# Side-chain edits in a nanobody against PilT

The binder, a 113-residue nanobody, covered a surface of the twitching motility protein PilT from Peptostreptococcaceae formed by one face of a helix and the neighbouring strands. Every structure and binding outcome described here was computed, and none was measured.

Target sequence: MVKLLIGEAGSGKTKAMIQMANESIELVKGELVYIESSSKHMHQLHRDIRFISTQDFNLDTFSSIYGFICGLVSENYDIEKIFIDGLDKIINPLSADLISFIDGIDKLSDKHEFEIIISASIYDQAVLEKVQKYSHNYEKVSL

Starting binder: EVQLVESGGGVVQPGGSLRLSCVASRIIVSKVIMAWYRQTPGNQRDWLATIYIKGLLAYADSVKGRFTVSRDNAKNTVYLQMNSLRPEDTALYYCRDEHGKYWGQGTLVTVSS

Co-folded model of the target and the binder:
């Protein structure tokens, strides 16, 4: 299952992603992976969460992120949840190739039985309309 | 074994409201992540809403602004308040303990004129 957390920059997406991850780690039997562009939020995450900075591996394209996730889940069957915080900061700018990436990740998540939550700031209306087909996995966070 | 009992479904006109209840046993709803799903015949269950332990709320875009998830810790109960109901909201509604992945039998909501 793919969930897409879209909002304006500064809307609290990273705070929500961190809270979701920290609450989820206590309830998973397997592993939880948290991916972002840098390590500036690593200290806010529970110590049992596997943190990955995309800068450490030069992961900055849809294909490199997709291949990295394939590698993760093919070698570790215990991964239950993956968080990608700030996909627009990892891949800048986000293009319409986002749609095929989300479709590929959705199929991968079903095949390997994991959930993935991706946060992004998306302002291109044509891109937004195309990702709406994942609306059952698309959410806005309210506290 | 965890038990989740959904109730409050029924027949309602378009634009109407219903409140669903999910009474839990053998878990404490304030200490787990709880969610609501719905299902139409022949389809997979669609995620609708999640209530996180510290009160963060998350909604599917299709129900945002119309549905509200909440809980009453004293009654060990999770609620789904459904407003501005549409015919496409007709489904069997389930609550779920996201940790244990346990499902009840659900409660039927029918929205028809």
């Amino acid at each position: 299952m793919v969930k897409l957390l879209i909002g304006e920059a500064g809307s609290g997406k990273t705070k929500a992603m961190i809270q979701m991850a920290n609450e989820s780690i206590e309830l998973v039997k397997g592993e939880l992976v948290y991916i972002e562009s840098s390590s500036k939020h690593m200290h806010q995450l529970h110590r049992d969460i596997r943190f990955i900075s995309t800068q450490d591996f030069n992961l900055d394209t849809f294909s490199s992120i997709y291949g990295f996730i394939c590698g993760l889940v093919s070698e570790n069957y215990d991964i239950e949840k993956i968080f990608i915080d700030g996909l627009d900061k990892i891949i800048n700018p986000l293009s319409a190739d986002l749609i095929s990436f989300i479709d590929g990740i959705d199929k991968l998540s079903d095949k390997h039985e994991f959930e993935i939550i991706i946060s992004a700031s998306i302002y291109d209306q044509a891109v937004l309309e195309k990702v709406q087909k994942y609306s059952h996995n698309y959410e806005k966070v309210s506290l | 074994e965890v038990q989740l009992v959904e109730s409050g479904g029924g027949v309602v006109q378009p634009g109407g409201s219903l409140r669903l209840s999910c009474v839990a046993s053998r878990i404490i709803v304030s200490k787990v992540i709880m969610a609501w799903y719905r299902q139409t015949p022949g389809n997979q269950r669609d995620w609708l809403a999640t209530i996180y332990i510290k009160g963060l709320l998350a909604y599917a875009d299709s129900v945002k602004g119309r549905f509200t998830v909440s809980r009453d810790n004293a009654k060990n109960t999770v609620y789904l308040q459904m407003n501005s109901l549409r015919p496409e909201d007709t489904a069997l509604y389930y609550c779920r303990d996201e940790h244990g992945k346990y499902w009840g039998q659900g409660t039927l909501v029918t929205v028809s004129s």

Residues are numbered sequentially along each chain, without an antibody numbering scheme. In the starting model, binder residues Ile33 (CDR1), Tyr52, Ile53, Lys54 and Leu56 (CDR2), and His99 (CDR3) lined the target helix from Ala16 to Leu27. Framework Trp47 rested on the target's Lys3 and Glu139. Each variant carried one edit to the reference, the best design up to that point.

## 1. L57Q

Relative to the reference, L57Q weakened the predicted association with the target. Leu57, in CDR2, only grazed the target's Ser142, and glutamine grazed both Ser142 and Leu143. Such marginal contacts did not explain the loss.

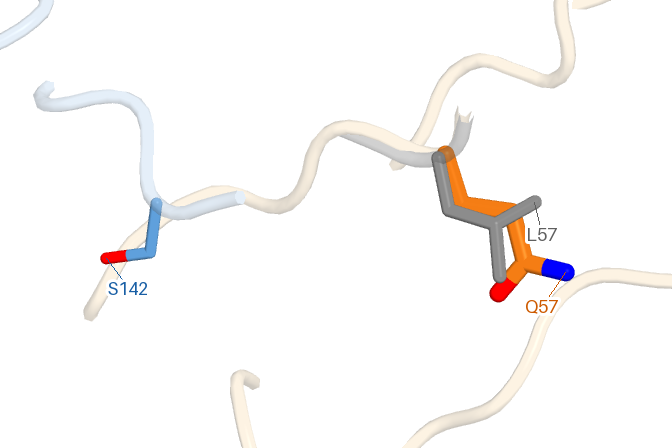
L57Q near target Ser142, with the old side chain in gray, the new one in orange and the target's residues in blue. Only one of the repeated predictions is pictured each time, with dashes for its possible hydrogen bonds; some don't hold up in repeat predictions, and the text doesn't count them.

## 2. Y52H

Y52H greatly weakened the modelled interaction. Tyr52 had lain against the target's Met20 and Glu23, whereas the histidine variant could not be placed reliably. The smaller imidazole ring may have covered this part of the helix less well.

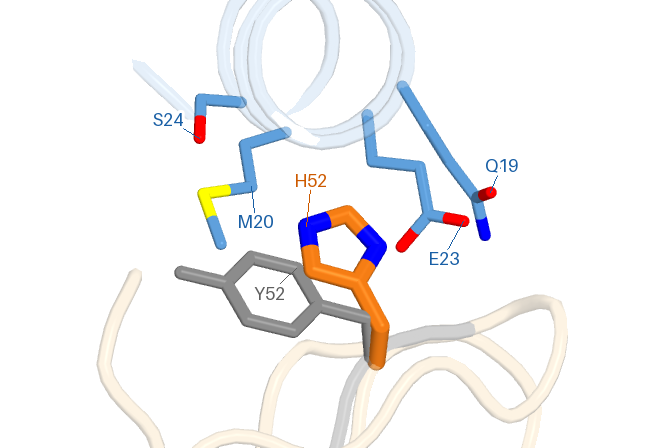
Y52H laid onto the earlier design's pose, with target Gln19, Met20, Glu23 and Ser24.

## 3. I53R

After I53R, the binder was expected to bind far more loosely. Ile53 had contacted the target's Glu23 and Leu27, and its backbone hydrogen-bonded to Glu23. Arginine gave no dependable complex despite the nearby acidic residues, suggesting that compact, nonpolar packing mattered more here than complementary charge.

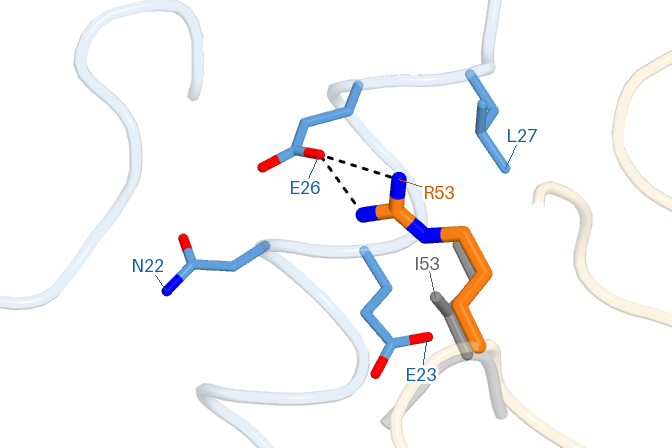
I53R with target Asn22, Glu23, Glu26 and Leu27.

## 4. I33L

I33L seemed to hurt predicted binding severely. Ile33 had rested on the target's Glu23 and Leu27, but with leucine the binder's position became uncertain. Because the two side chains are isomers, the site probably depended on the β-branched shape of isoleucine.

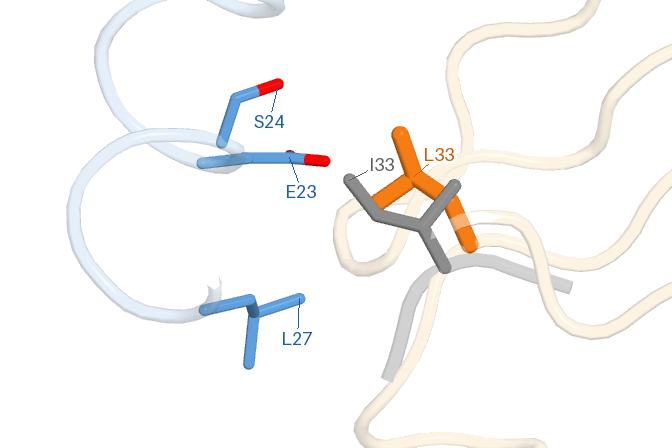
I33L with target Glu23, Ser24 and Leu27.

## 5. L56V

Benchmarked against the reference, the L56V variant ranked far lower for predicted binding. Leu56 had spanned the target's Ala16, Gln19 and Met20, and the valine variant yielded no trustworthy complex. This particular reference may have had too little support elsewhere to tolerate a shorter side chain.

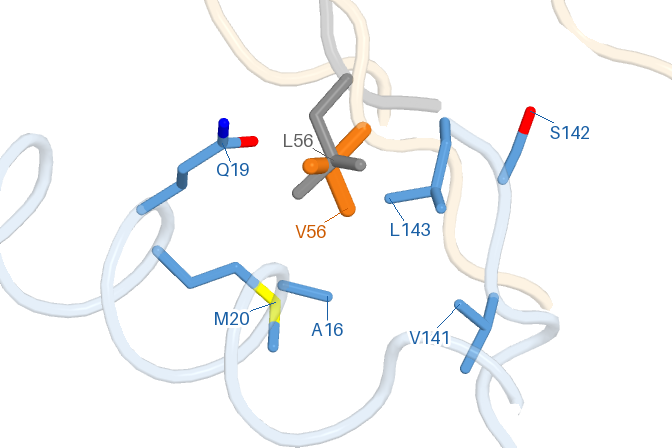
L56V with target Ala16, Gln19, Met20 and Val141 to Leu143.

## 6. I33Y

In terms of predicted binding, I33Y made the binder far inferior to the reference. No reliable arrangement replaced the contacts of Ile33 with the target's Glu23 and Leu27. A large aromatic ring presumably fitted poorly where a compact, branched side chain had sat.

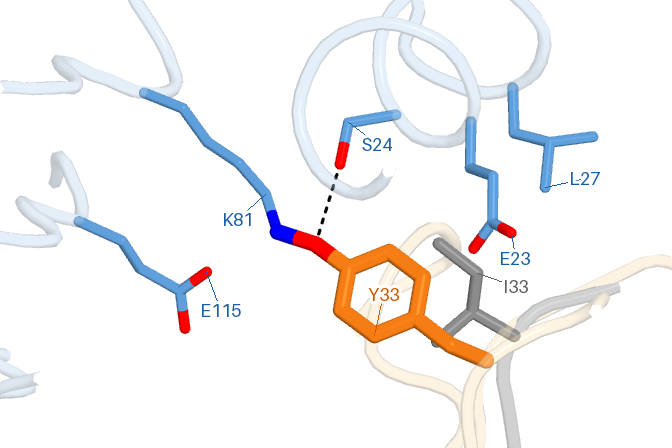
I33Y with target Glu23, Ser24, Leu27, Lys81 and Glu115.

## 7. L57D

Relative to the reference, L57D sharply weakened the computed association. The binder could no longer be positioned with confidence, although Leu57 had only brushed the target's Ser142. That contact could not account for the result, but both polar replacements had now lost ground, hinting that leucine supported the binder's own structure.

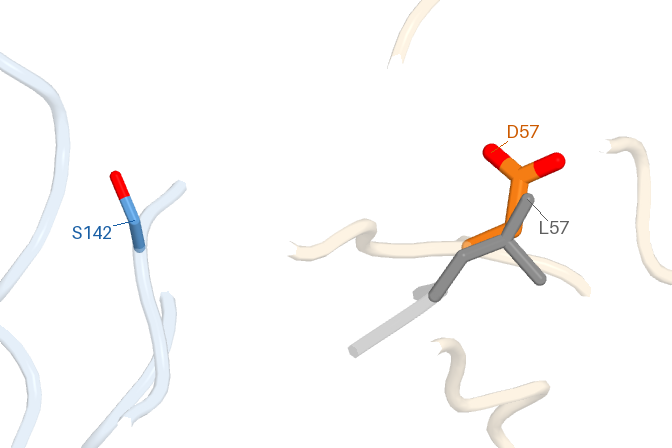
L57D near target Ser142.

## 8. H99V

H99V left the predicted interaction essentially unchanged. His99 had leaned on the target's Leu27 and hydrogen-bonded to its backbone. Valine kept only the packing, and binder Lys54 also lost its packing against target Glu23. The histidine's hydrogen bond therefore appeared dispensable, and the edit was not retained.

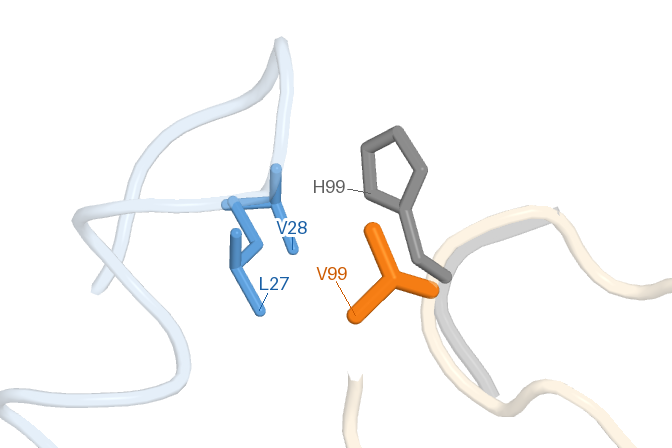
H99V with target Leu27 and Val28.

## 9. L56F

After L56F, the binder was expected to bind much more loosely. Leucine had fitted against the target's Ala16, Gln19 and Met20, whereas phenylalanine produced no credible complex. The rigid ring may have been too bulky for this space.

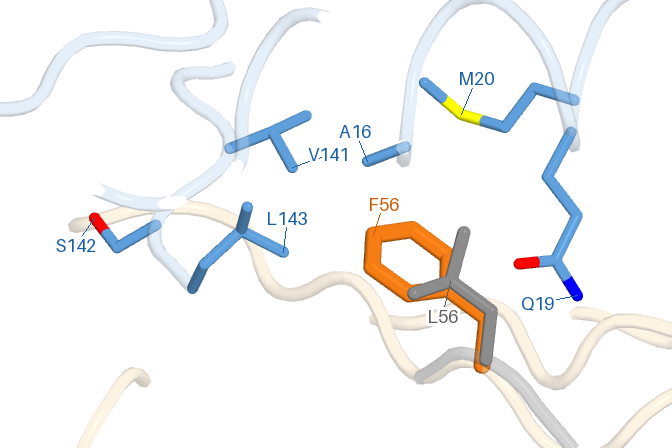
L56F with target Ala16, Gln19, Met20 and Val141 to Leu143.

## 10. Y52F

Y52F appeared to damage predicted binding badly. Removing only the hydroxyl from the ring that covered the target's Met20 and Glu23 left the binder without a reliable placement. The hydroxyl thus seemed important, although the modelled contacts, which were packing alone, did not show why.

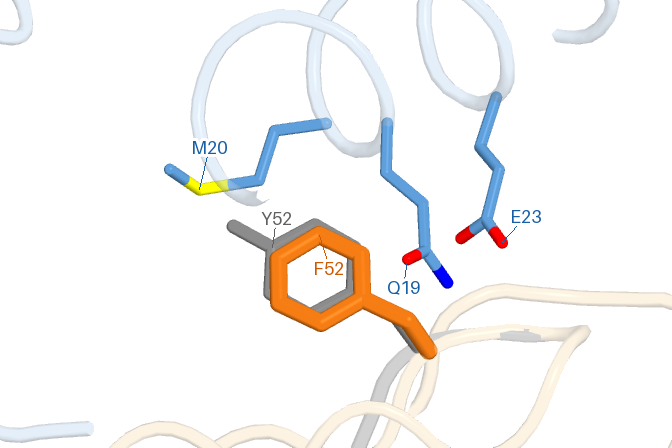
Y52F with target Gln19, Met20 and Glu23.

## 11. H99N

Compared with the reference, the H99N variant ranked higher for predicted binding. Asparagine stayed against the target's Leu27 but lacked the histidine's hydrogen bond to that residue's backbone. Since valine had kept the same packing without benefit, the contacts did not explain the gain. This variant became the reference.

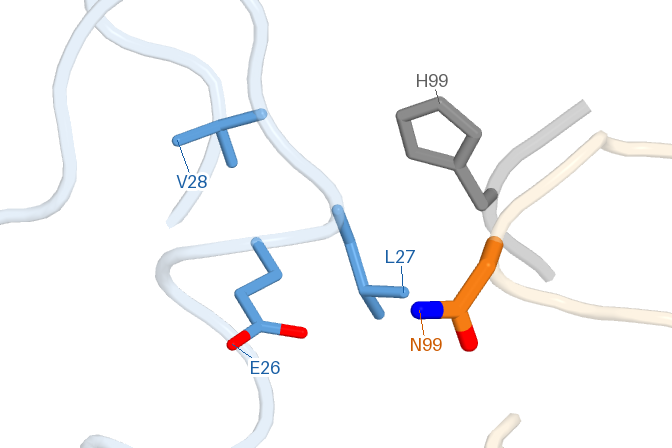
H99N with target Glu26, Leu27 and Val28.

## 12. I33M

For predicted binding, I33M left the binder far behind the new reference. Ile33 had packed against the target's Glu23 in that model, while methionine gave no dependable complex. As with leucine and tyrosine, the loss of β-branching was a plausible cause.

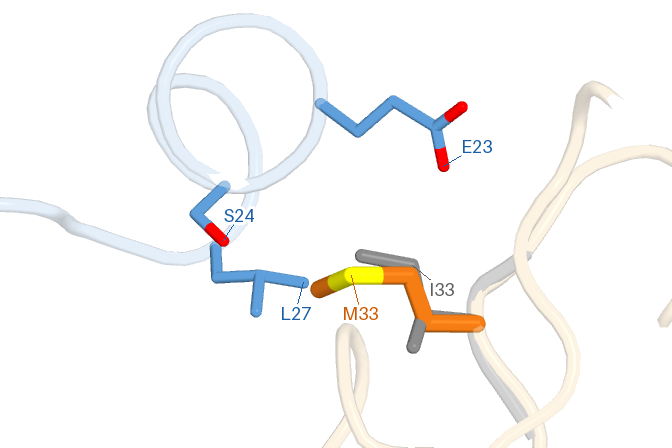
I33M laid onto the earlier design's pose, with target Glu23, Ser24 and Leu27.

## 13. Y52N

Relative to the reference, Y52N drastically weakened the modelled association. It removed the ring lying over the target's Met20 and Glu23, and the binder's placement became uncertain. Together with histidine and phenylalanine, this suggested that neither polarity nor aromaticity could stand in for the complete tyrosine side chain.

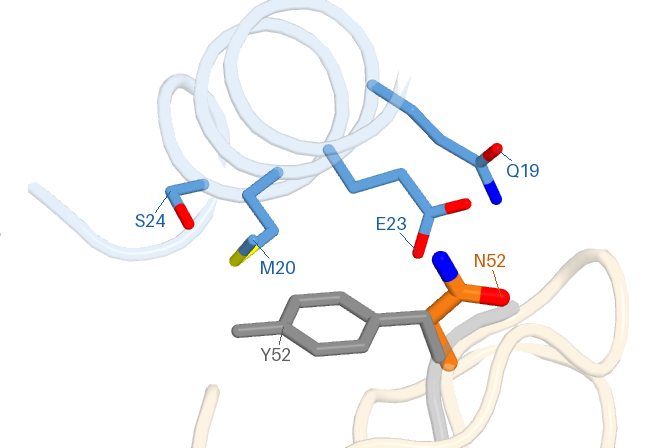
Y52N laid onto the earlier design's pose, with target Gln19, Met20, Glu23 and Ser24.

## 14. A58L

A58L strengthened the predicted interaction. Ala58, in CDR2, had scarcely reached the target's Val141, Ser142 and Leu143, whereas leucine packed against both Met20 and Val141. The longer side chain probably filled a hydrophobic gap between helix and strand. This variant, carrying H99N and A58L, became the reference.

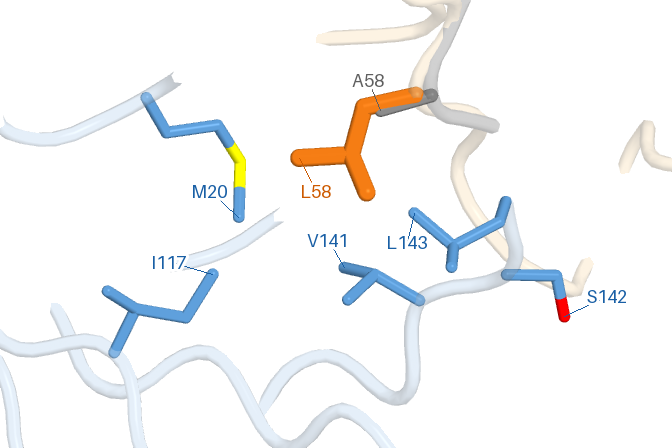
A58L with target Met20, Ile117 and Val141 to Leu143.

## 15. L56V

After L56V was applied to this reference, the binder was expected to bind about as before. Valine kept the leucine's contacts with the target's Ala16, Gln19 and Met20, in contrast to the large loss in variant 5. Leu58, which also touched Met20, may have compensated, but Asn99 had been introduced too and their roles were not separated. Leu56 was kept.

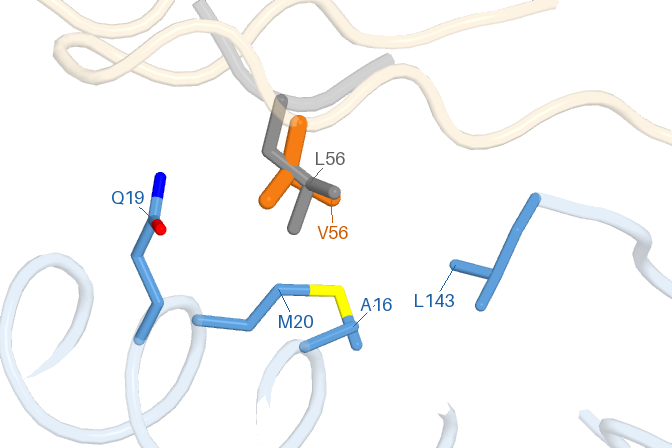
L56V with target Ala16, Gln19, Met20 and Leu143.

## 16. N99D

N99D seemed neutral for predicted binding. Asparagine had contacted only the target's Leu27. Aspartate kept that contact, reached Val28, hydrogen-bonded to Ser24 and formed a salt bridge with Lys81. Binder Ile33 and Trp47 also gained contacts with target Ser24 and Met1, respectively. The cost of desolvating a charge may have offset these additions, and Asn99 was kept.

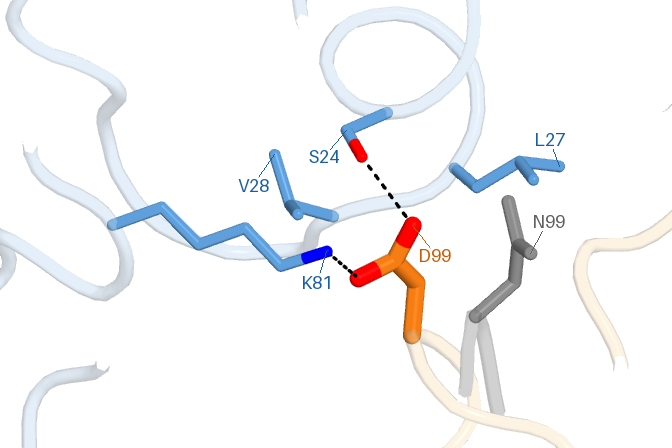
N99D with target Ser24, Leu27, Val28 and Lys81, the old binder laid onto the new pose.

## The final design

The best design was variant 14, carrying H99N and A58L. It ranked far above the starting binder for predicted binding, and its interface was modelled with confidence.

Final binder: EVQLVESGGGVVQPGGSLRLSCVASRIIVSKVIMAWYRQTPGNQRDWLATIYIKGLLLYADSVKGRFTVSRDNAKNTVYLQMNSLRPEDTALYYCRDENGKYWGQGTLVTVSS

Besides covering the helix, it engaged the target's C-terminal segment. Binder Tyr59 formed a backbone hydrogen bond with target Ser142, Asp61 formed a salt bridge with Lys140 and hydrogen bonds to Lys140 and Ser142, and Lys64 hydrogen-bonded to the backbone of Leu143. None of these three binder residues was varied.

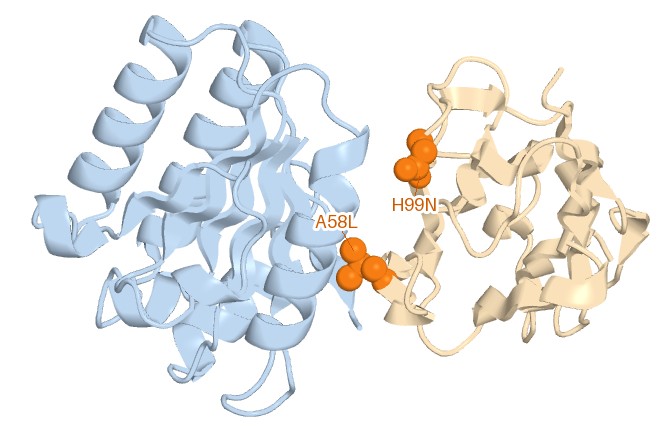
The final complex, with the target in pale blue, the binder in pale orange and the side chains changed by H99N and A58L as orange spheres.

## What the predictions favor against this target

The predictions favored close, shape-matched packing on the target's Met20, Glu23 and Leu27. On the binder, this meant isoleucine at 33, tyrosine at 52 and isoleucine at 53, with the backbone of residues 53 and 54 hydrogen-bonded to Glu23. Leucine was preferred over alanine at 58, where it bridged target Met20 and Val141. Position 56 suited an aliphatic side chain, with valine tolerated only once Leu58 and Asn99 were present. Position 99 was the most permissive, with asparagine and aspartate ahead of histidine and valine.

The models argued against even conservative replacements at 33 and 52, arginine at 53, phenylalanine at 56, and polar substitutes for Leu57. Additional hydrogen bonds or salt bridges did not by themselves ensure stronger predicted binding.